Side-chain chemistry of a minibinder against an Acinetobacter DUF695 protein

This site on the DUF695 domain-containing protein from Acinetobacter mixes aromatic and aliphatic side chains with acids and arginines. A binder has to cover the oily patches without leaving the neighbouring charges short of water or a partner. All structures and binding changes here are computed predictions, not experimental observations.

Target sequence: MDDKKIYQLLQAWFPELESLKIPKKKTRRDFDTFYYWLSPQDITEPTTEDDLQEYKYRGYFLSIDRDQHFDNGIEVCALFQDLNVDVDVIQNRIELRTAPLFEHYEKYKDLIGNFYALRSHVYDIVLEEIYNEVRKHGYRMLLIYASEQIWMAVPDQPKKIAQFIKLFRKQFIGSRPSIEYYERFKPFNLSSFLSDDD

Starting 90-residue minibinder: MIKIKLVEGEVILKKDDTSSEVFDKVKDVLKELGFPRGELKPIVQATFDMLEEWRKGKKKSKKIVEFPENSILLIFNGGKLKIVSLRAEN

This is the structural model for those sequences.
């Protein structure tokens, strides 16, 4: 197994990574090593733009907080910053679409509380909104399931995406994170669920 | 009126399934059953753990009483995973 290939593919996708040394052979198969290799690093030290450089690298692996769905990574996504995406518009649209689910839960929680999908449907909405935005710019979204749920925007290059997923699935030992190409699940029909026939 | 419905699915696992094959099989069943994506990770992890025990020659069924938020029961027996859930729907 050529354990350098996944790193070399990423360096081709994200030219700013070309200056990074591929991890030592001993650690290349650790997911934590891979994750931190893509994590923000001190690239520049002399400017007030250190925060901006940190946000730029955070655009590779971005997690979604289960309890605070607005902590979803879009505000620190380097791709969105480089493209001057108005992330407040995205967060507002997420709020508009998720508020009815929270209101429904509060109204019916004594009846349906643990028959649960409301919080998970909120995450479906968040992922869909992120996907819609990255797709506009010629990117696609990958989901990585490790200790937390992570999204990653990659250029829309189907053969490279397939190669990356194949390499990812064979790369890591131990915890063995999962990866998928994002495709929307069958949408939850909120209008049908909230029908006022009752 | 809110209706509570029993939802059931089945996943057939082999001892030599890779973690990716486990993930894909579970994902396909959950997608067909209408589960949101947010449910995948704990179910896949629990499934993989039960498969690893089966690989080691343990033949007992495992039941997982799911988190209060999920109301999901997993029953694993000899490579057959049943996913059982109570779902609110119209």
């Amino acid at each position: 197994m050529d354990d350098k290939k996944i790193y070399q593919l990423l360096q081709a996708w994200f030219p700013e990574l070309e200056s990074l040394k591929i991890p030592k052979k001993k650690t290349r198969r650790d997911f934590d090593t891979f994750y931190y290799w893509l994590s923000p690093q001190d690239i520049t030290e002399p400017t007030t733009e250190d925060d901006l450089q940190e946000y730029k690298y955070r655009g590779y692996f971005l997690s979604i907080d289960r309890d605070q769905h607005f902590d979803n990574g879009i505000e620190v996504c380097a791709l969105f910053q480089d493209l001057n995406v108005d992330v407040d518009v995205i967060q507002n649209r997420i709020e508009l679409r998720t508020a009815p689910l929270f209101e429904h839960y509060e109204k019916y929680k004594d009846l349906i509380g643990n028959f649960y999908a409301l919080r998970s449907h909120v995450y479906d909405i968040v992922l869909e909104e992120i996907y819609n935005e990255v797709r506009k710019h010629g990117y696609r979204m990958l989901l990585i399931y490790a200790s937390e749920q992570i999204w990653m925007a990659v250029p829309d290059q189907p053969k490279k995406i397939a190669q990356f997923i194949k390499l990812f699935r064979k790369q890591f030992i131990g915890s063995r994170p999962s990866i998928e190409y994002y495709e929307r699940f069958k949408p939850f029909n909120l209008s049908s669920f909230l029908s006022d026939d009752d | 009126m809110i209706k509570i419905k029993l939802v059931e699915g089945e996943v057939i696992l082999k001892k030599d399934d890779t973690s990716s094959e486990v993930f894909d099989k579970v994902k396909d069943v959950l997608k067909e059953l209408g589960f949101p994506r947010g449910e995948l990770k704990p179910i896949v992890q629990a499934t993989f753990d039960m498969l690893e025990e089966w690989r080691k020659g343990k033949k007992k069924s495992k039941k997982i009483v799911e988190f209060p938020e999920n109301s999901i029961l997993l029953i694993f027996n000899g490579g057959k995973l049943k996913i059982v859930s109570l779902r609110a729907e119209n």

Edited residues always belong to the binder, and their partners are marked as the target's.

1. The mutant combines G38->L, L40->I and K41->G in the second helix. G38 grazes target S120 and D124, L40 rests on target Y145, and K41 hydrogen-bonds to the backbone of target A146 and S147. There is reason to expect that these edits make binding stronger, and all three carry forward. L38 lies against target R66, S120 and Y123, while I40 keeps target Y145 and adds F185. Binder E69 gains a salt bridge to target R119. The added nonpolar contact probably outweighs losses such as the K41 hydrogen bonds, though no edit can be credited alone.

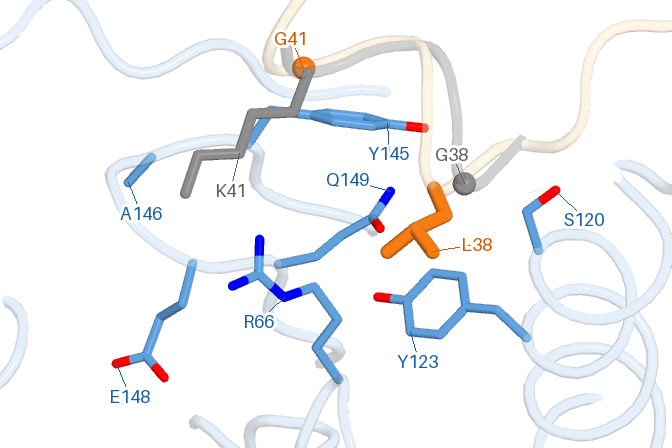
G38->L and K41->G near target R66, S120, Y123 and Y145, with old side chains gray, new ones orange and target residues blue. The close-ups each come from a single predicted structure, whose polar contacts are dashed; some don't hold up in repeat predictions, and the text doesn't count them.

2. F23->T and K27->E alter the first helix, where F23 lies against target Y145, S178 and E180, and K27 also meets that glutamate. As a variant of the best design so far, this is predicted to be a much weaker binder, with no reliable bound structure. Threonine probably cannot cover the ring's footprint, and E27 would face a like charge.

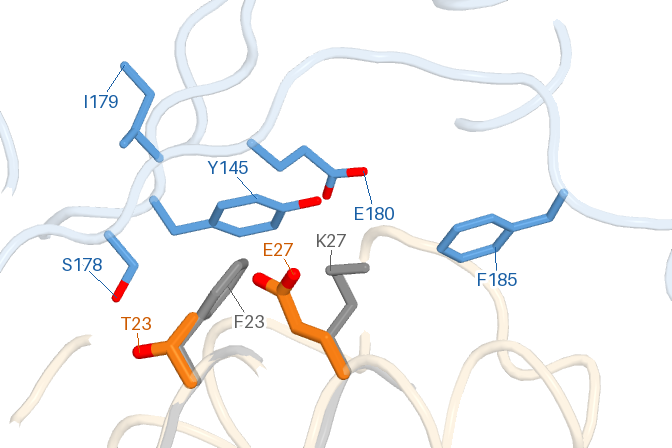
F23->T and K27->E, laid onto the earlier design's pose, near target Y145, S178 and E180.

3. I40->H comes with the loop edits R87->W and N90->L. I40 contacts target Y145 and F185, R87 brushes target F115 and A117, and N90 rests on target S192. The model expects binding to fall steeply and cannot place the binder with confidence. A polar histidine may suit the aromatic patch poorly, but the loop edits could also contribute.

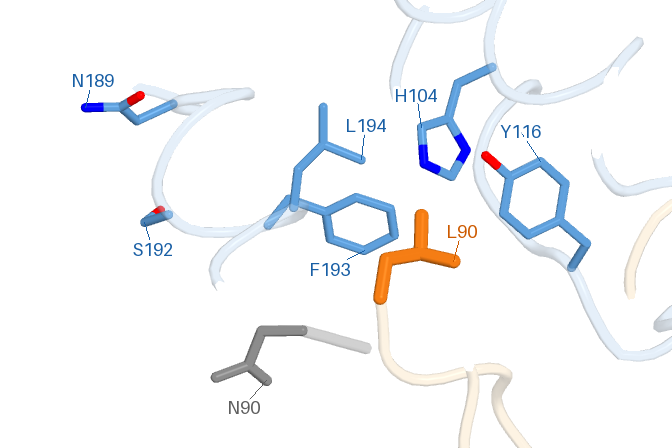
N90->L near target H104, S192 and F193.

4. F23->N accompanies R37->H. F23 covers target Y145, S178 and E180. R37, in the second helix, lies along target Y123, L127, L143, Y182 and F185, pairs with target E180 and hydrogen-bonds to target D124 and E183. Against the best design so far, this mutant likely loses heavily on predicted binding. No dependable arrangement emerges, perhaps because asparagine lacks the ring and histidine lacks arginine's reach and steady charge.

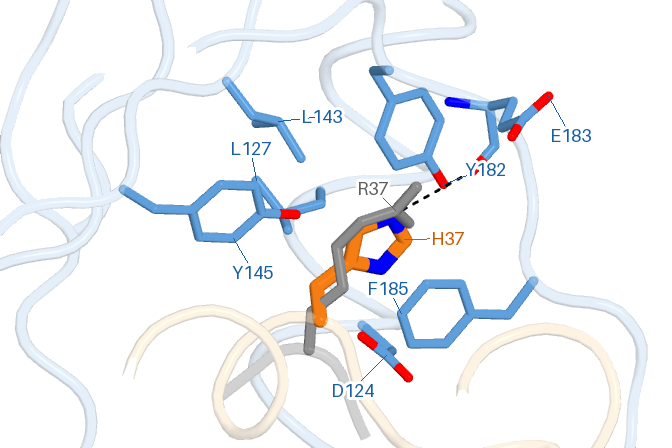
R37->H near target D124, L143, Y182, E183 and F185.

5. The edits are K31->R, E69->K and N90->H. K31, in the first helix, leans on target F185, and N90 on target S192. Loop residue E69 pairs with target R119 and hydrogen-bonds to the backbone there and at target S120. Put simply, this binder is expected to stick less tightly. R31 keeps its contact and H90 only skims the surface, while K69 turns to target N114 and F115. Losing the salt bridge through charge reversal is a plausible cause.

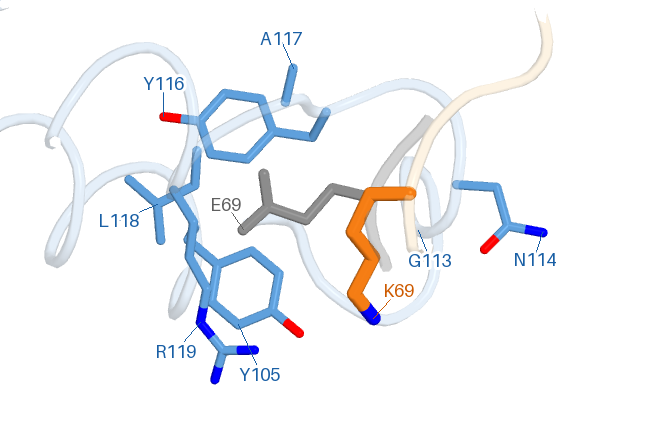
E69->K near target N114, A117 and R119.

6. L38->V and F48->R change the second helix, where L38 meets target R66, S120 and Y123, and F48 lies on target R176. There is reason to expect that the pair makes binding much weaker. V38 no longer reaches target R66, and R48 hydrogen-bonds to target S178 and the backbone of target R176. Those bonds may not repay the loss of packing and the placement of one positive charge beside another.

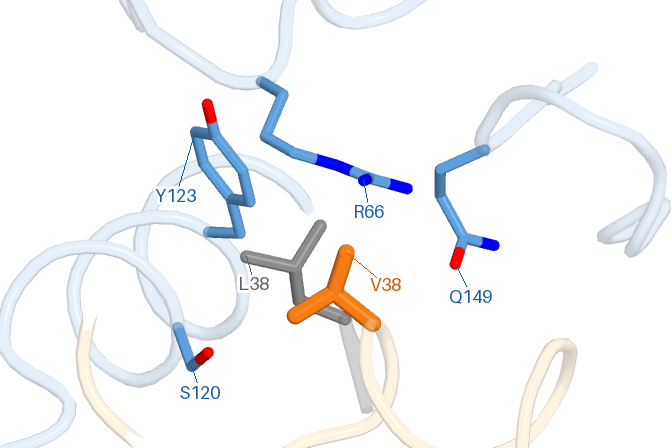
L38->V near target R66, S120 and Y123.

7. R37->T and L38->S shorten adjacent residues. R37 spans the pocket around target D124, L143, Y182 and F185, and L38 covers target R66, S120 and Y123. The mutant is predicted to be a far weaker binder than the best design so far, with no trustworthy placement. Two small hydroxyl-bearing side chains probably leave too much of this surface unfilled.

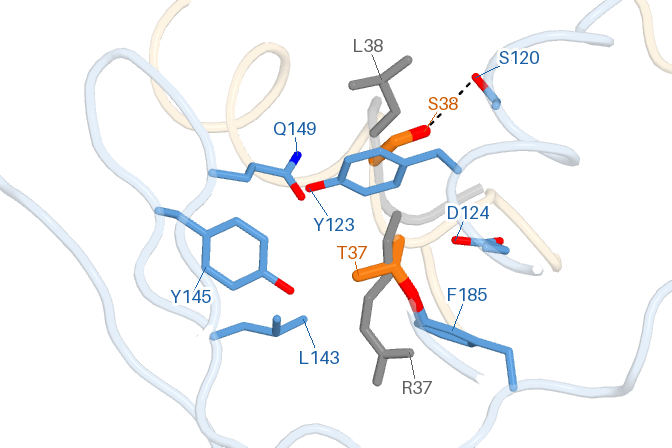
R37->T and L38->S near target S120, Y123, D124 and F185.

8. M1->E joins F23->L and K31->L. M1 just reaches target F193, F23 sits on target Y145, S178 and E180, and K31 rests on target F185. The model expects binding to fall sharply, and the binder's position becomes uncertain. Leucine keeps position 23 oily, so the flat ring itself may matter, although the other edits confound that reading.

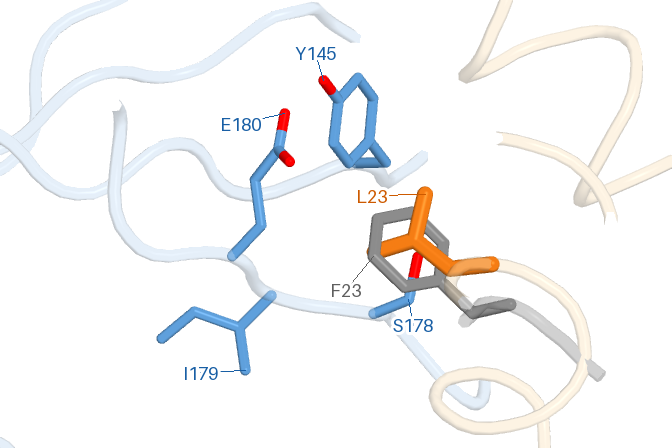
F23->L near target Y145, S178 and E180.

9. D24->S, in the first helix, is paired with F48->L. D24 forms a salt bridge with target R169, and F48 lies against target R176. Against the best design so far, the pair likely loses by a wide margin in predicted binding. S24 finds no lasting partner, and binder S20 also leaves target R169. L48 still touches target R176, so the cost may lie in the missing charge, the missing ring, or both.

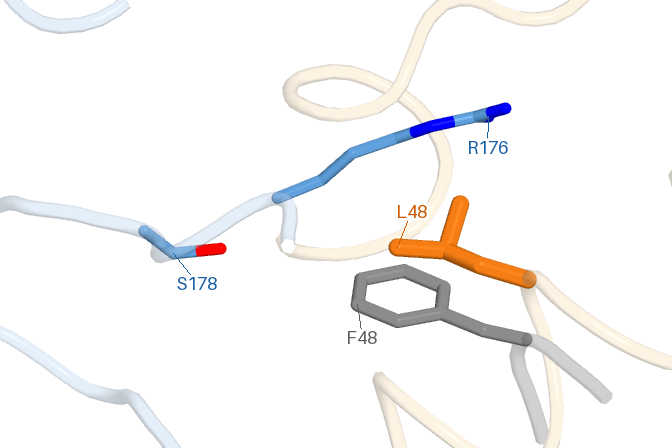
F48->L near target R176 and S178.

10. The edits are Q45->E and F48->Y in the second helix and N77->E in a strand. Q45 grazes target S175 and R176, F48 rests on that arginine, and N77 has no regular partner. Put simply, the binder is predicted to stick about as before, and the edits are not kept. Neither glutamate engages the target, while Y48 preserves the contact, as one might expect of another flat ring against arginine.

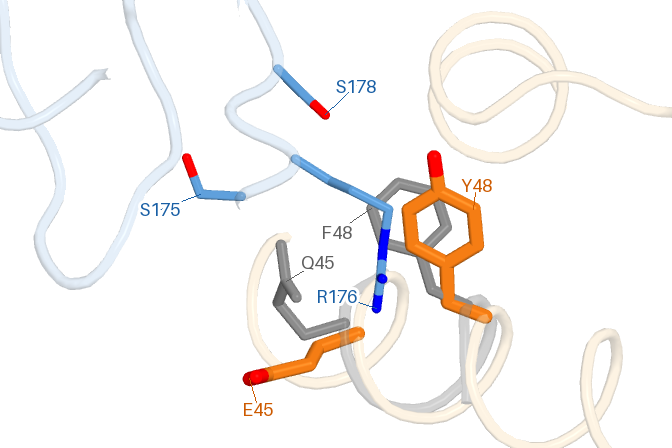
F48->Y and Q45->E near target S175, R176 and S178.

11. M1->Y and N90->M change the chain ends, which brush target F193 and rest on target S192, respectively. There is reason to expect that they make binding neither stronger nor weaker, and they are set aside. Y1 makes no persistent contact and M90 moves to target H104. These end side chains appear to contribute little in this arrangement.

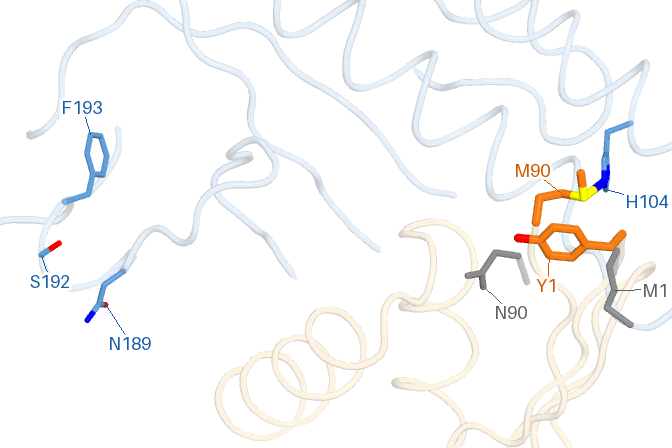
N90->M and M1->Y near target H104, S192 and F193.

12. D24->Y and E69->K replace the acids that pair with target R169 and R119, respectively. As a variant of the best design so far, this is a much weaker binder in the prediction. Y24 still hydrogen-bonds to target R169, and K69 lies against target N114. Both salt bridges are gone, and a neutral hydrogen bond is probably poor compensation.

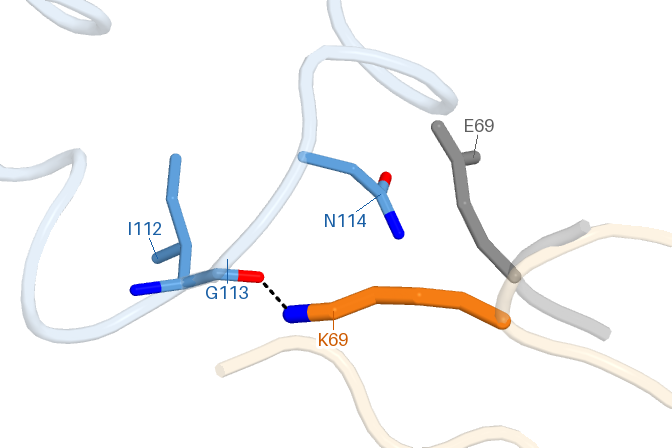
E69->K, with the old binder laid onto the new pose, near target I112, G113 and N114.

13. S19->Q and K27->Q in the first helix come with the loop edit E89->D. S19 skims target R176, K27 contacts target E180, and E89 brushes target F188, S192 and F193. The model expects binding to fall a long way and finds no convincing complex. K27 has the firmest contact of the three, so losing its charge beside an acid is the leading suspect.

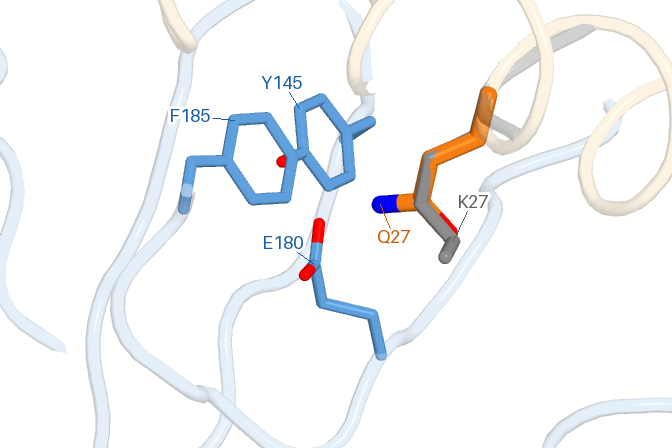
K27->Q, laid onto the earlier design's pose, near target Y145, E180 and F185.

14. V7->P lies in an early loop and E39->H in the second helix. V7 has no stable target contact, and E39 grazes target A117 and S120. Against the best design so far, the pair likely wins on predicted binding, and both edits carry forward. H39 remains marginal, but the binder shifts and P7 settles on target F115 and F193. Binder I2 trades target Y108 and I112 for L194, and the M1 backbone hydrogen-bonds to target D196 and D198. Proline may stiffen the loop in a useful shape, though its effect is not separated from histidine's.

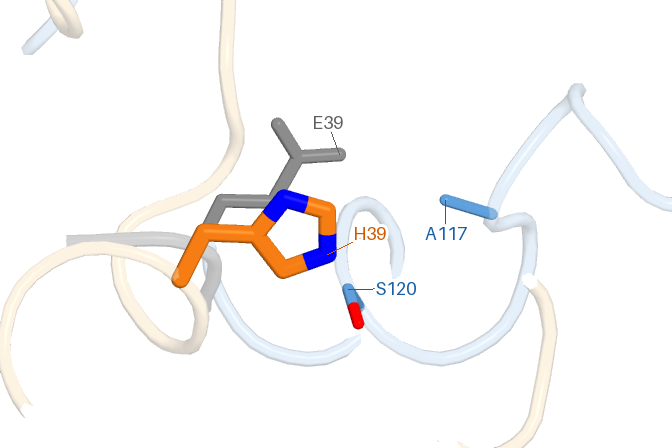
E39->H near target A117 and S120.

15. R37->T is paired with the loop edit A88->V. R37 now forms a salt bridge with target D124, lies along target L143, Y182 and F185, and bonds to the backbone of target E183. A88 skims target N114. Put simply, the mutant is expected to stick less tightly. V88 stays peripheral, while T37 hydrogen-bonds to target D124 and meets target L127, Y145 and Q149. These contacts apparently cannot replace arginine's charge and length.

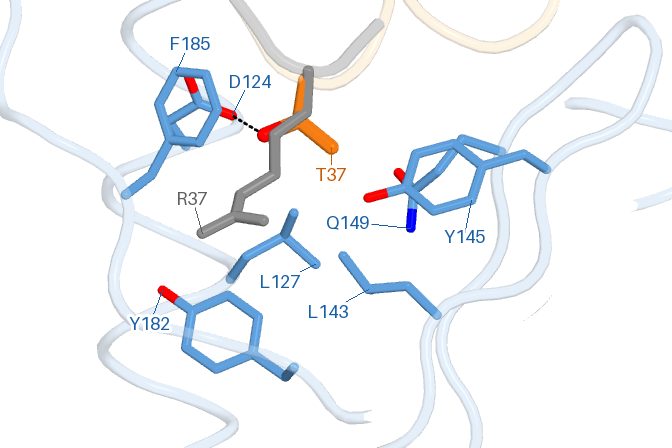
R37->T near target D124, L127, Y145 and Q149.

16. F48->H and W54->Y both fall in the second helix, where F48 lies on target R176 and W54 has no consistent partner. There is reason to expect that binding stays about level, so neither is kept. H48 holds the contact and Y54 adds none. Position 48 seems to accept several flat rings.

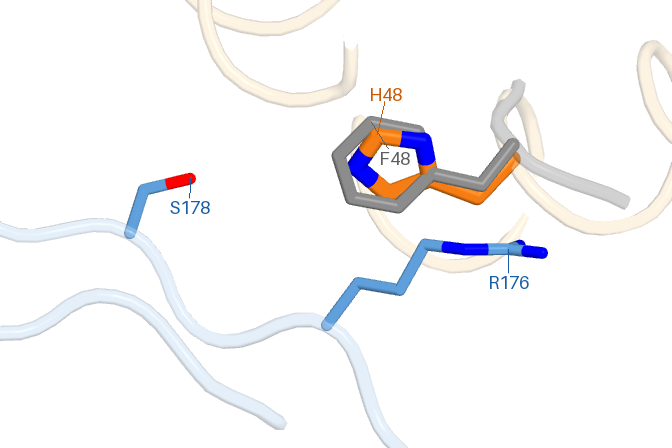
F48->H near target R176 and S178.

17. K5->L accompanies R37->E. Loop residue K5 makes a backbone hydrogen bond with target F193, and R37 pairs with target D124 beside target L143, Y182 and F185. This variant is predicted to be a far weaker binder than the best design so far, and its placement is unresolved. Leucine could still make the backbone bond, so an acid facing target D124 is the likelier problem.

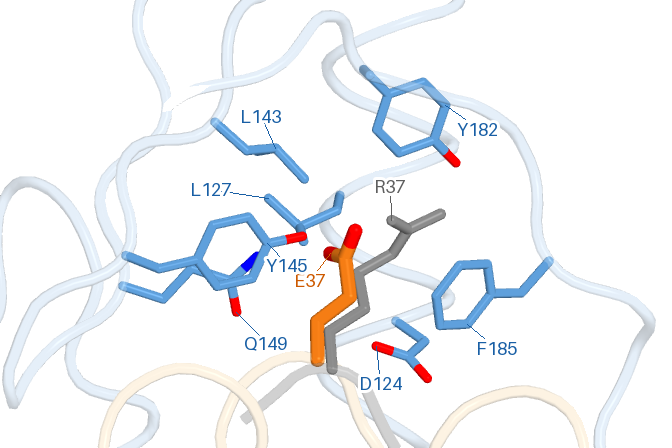
R37->E, laid onto the earlier design's pose, near target D124, L143, Y182 and F185.

18. The edits are E10->T in a strand and S19->N and K31->R in the first helix. E10 has no steady partner, S19 grazes target R176, and K31 pairs with target E183 while leaning on target F185. The model expects binding to hold, and the edits are not kept. T10 and N19 add no contacts. R31 retains both partners and adds a hydrogen bond to the backbone of target R184, suggesting that either long, positive side chain serves.

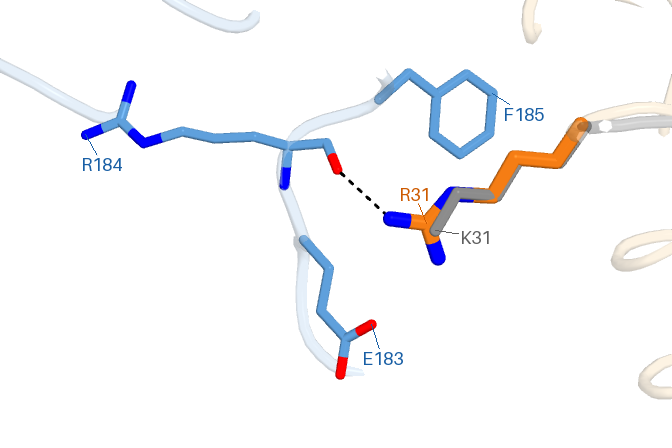
K31->R near target E183, R184 and F185.

The best design overall is mutant 14, carrying V7->P, G38->L, E39->H, L40->I and K41->G. It is predicted to bind far better than the start, with a confidently modelled interface.

Final sequence: MIKIKLPEGEVILKKDDTSSEVFDKVKDVLKELGFPRLHIGPIVQATFDMLEEWRKGKKKSKKIVEFPENSILLIFNGGKLKIVSLRAEN

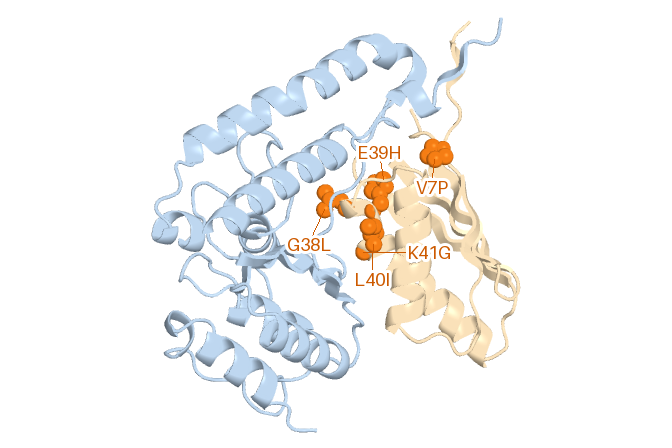
The whole final complex, with the target pale blue, the binder pale orange and side chains that differ from the start as orange spheres.

The predictions favor a binder that lays nonpolar side chains on the target's aromatics: F23 and I40 on target Y145, L38 on target Y123, and I4 and P7 on target F115 and F193. The binder's first residues also pair their backbone with the target's tail. Position 48 accommodates phenylalanine, tyrosine or histidine against target R176.

They also favor complementary charges: a long arginine at 37 by target D124, lysine at 27 by target E180, and lysine or arginine at 31 by target E183. Acids at 24 and 69 look worth keeping, although their salt bridges are seen mainly before the binder shifts.

The changes to avoid are losing the ring at 23 or 48, shortening 37 or 38, putting a polar residue at 40, and removing or reversing the charges at 24, 27, 37 and 69. Because every mutant combines edits, each of these preferences remains an inference.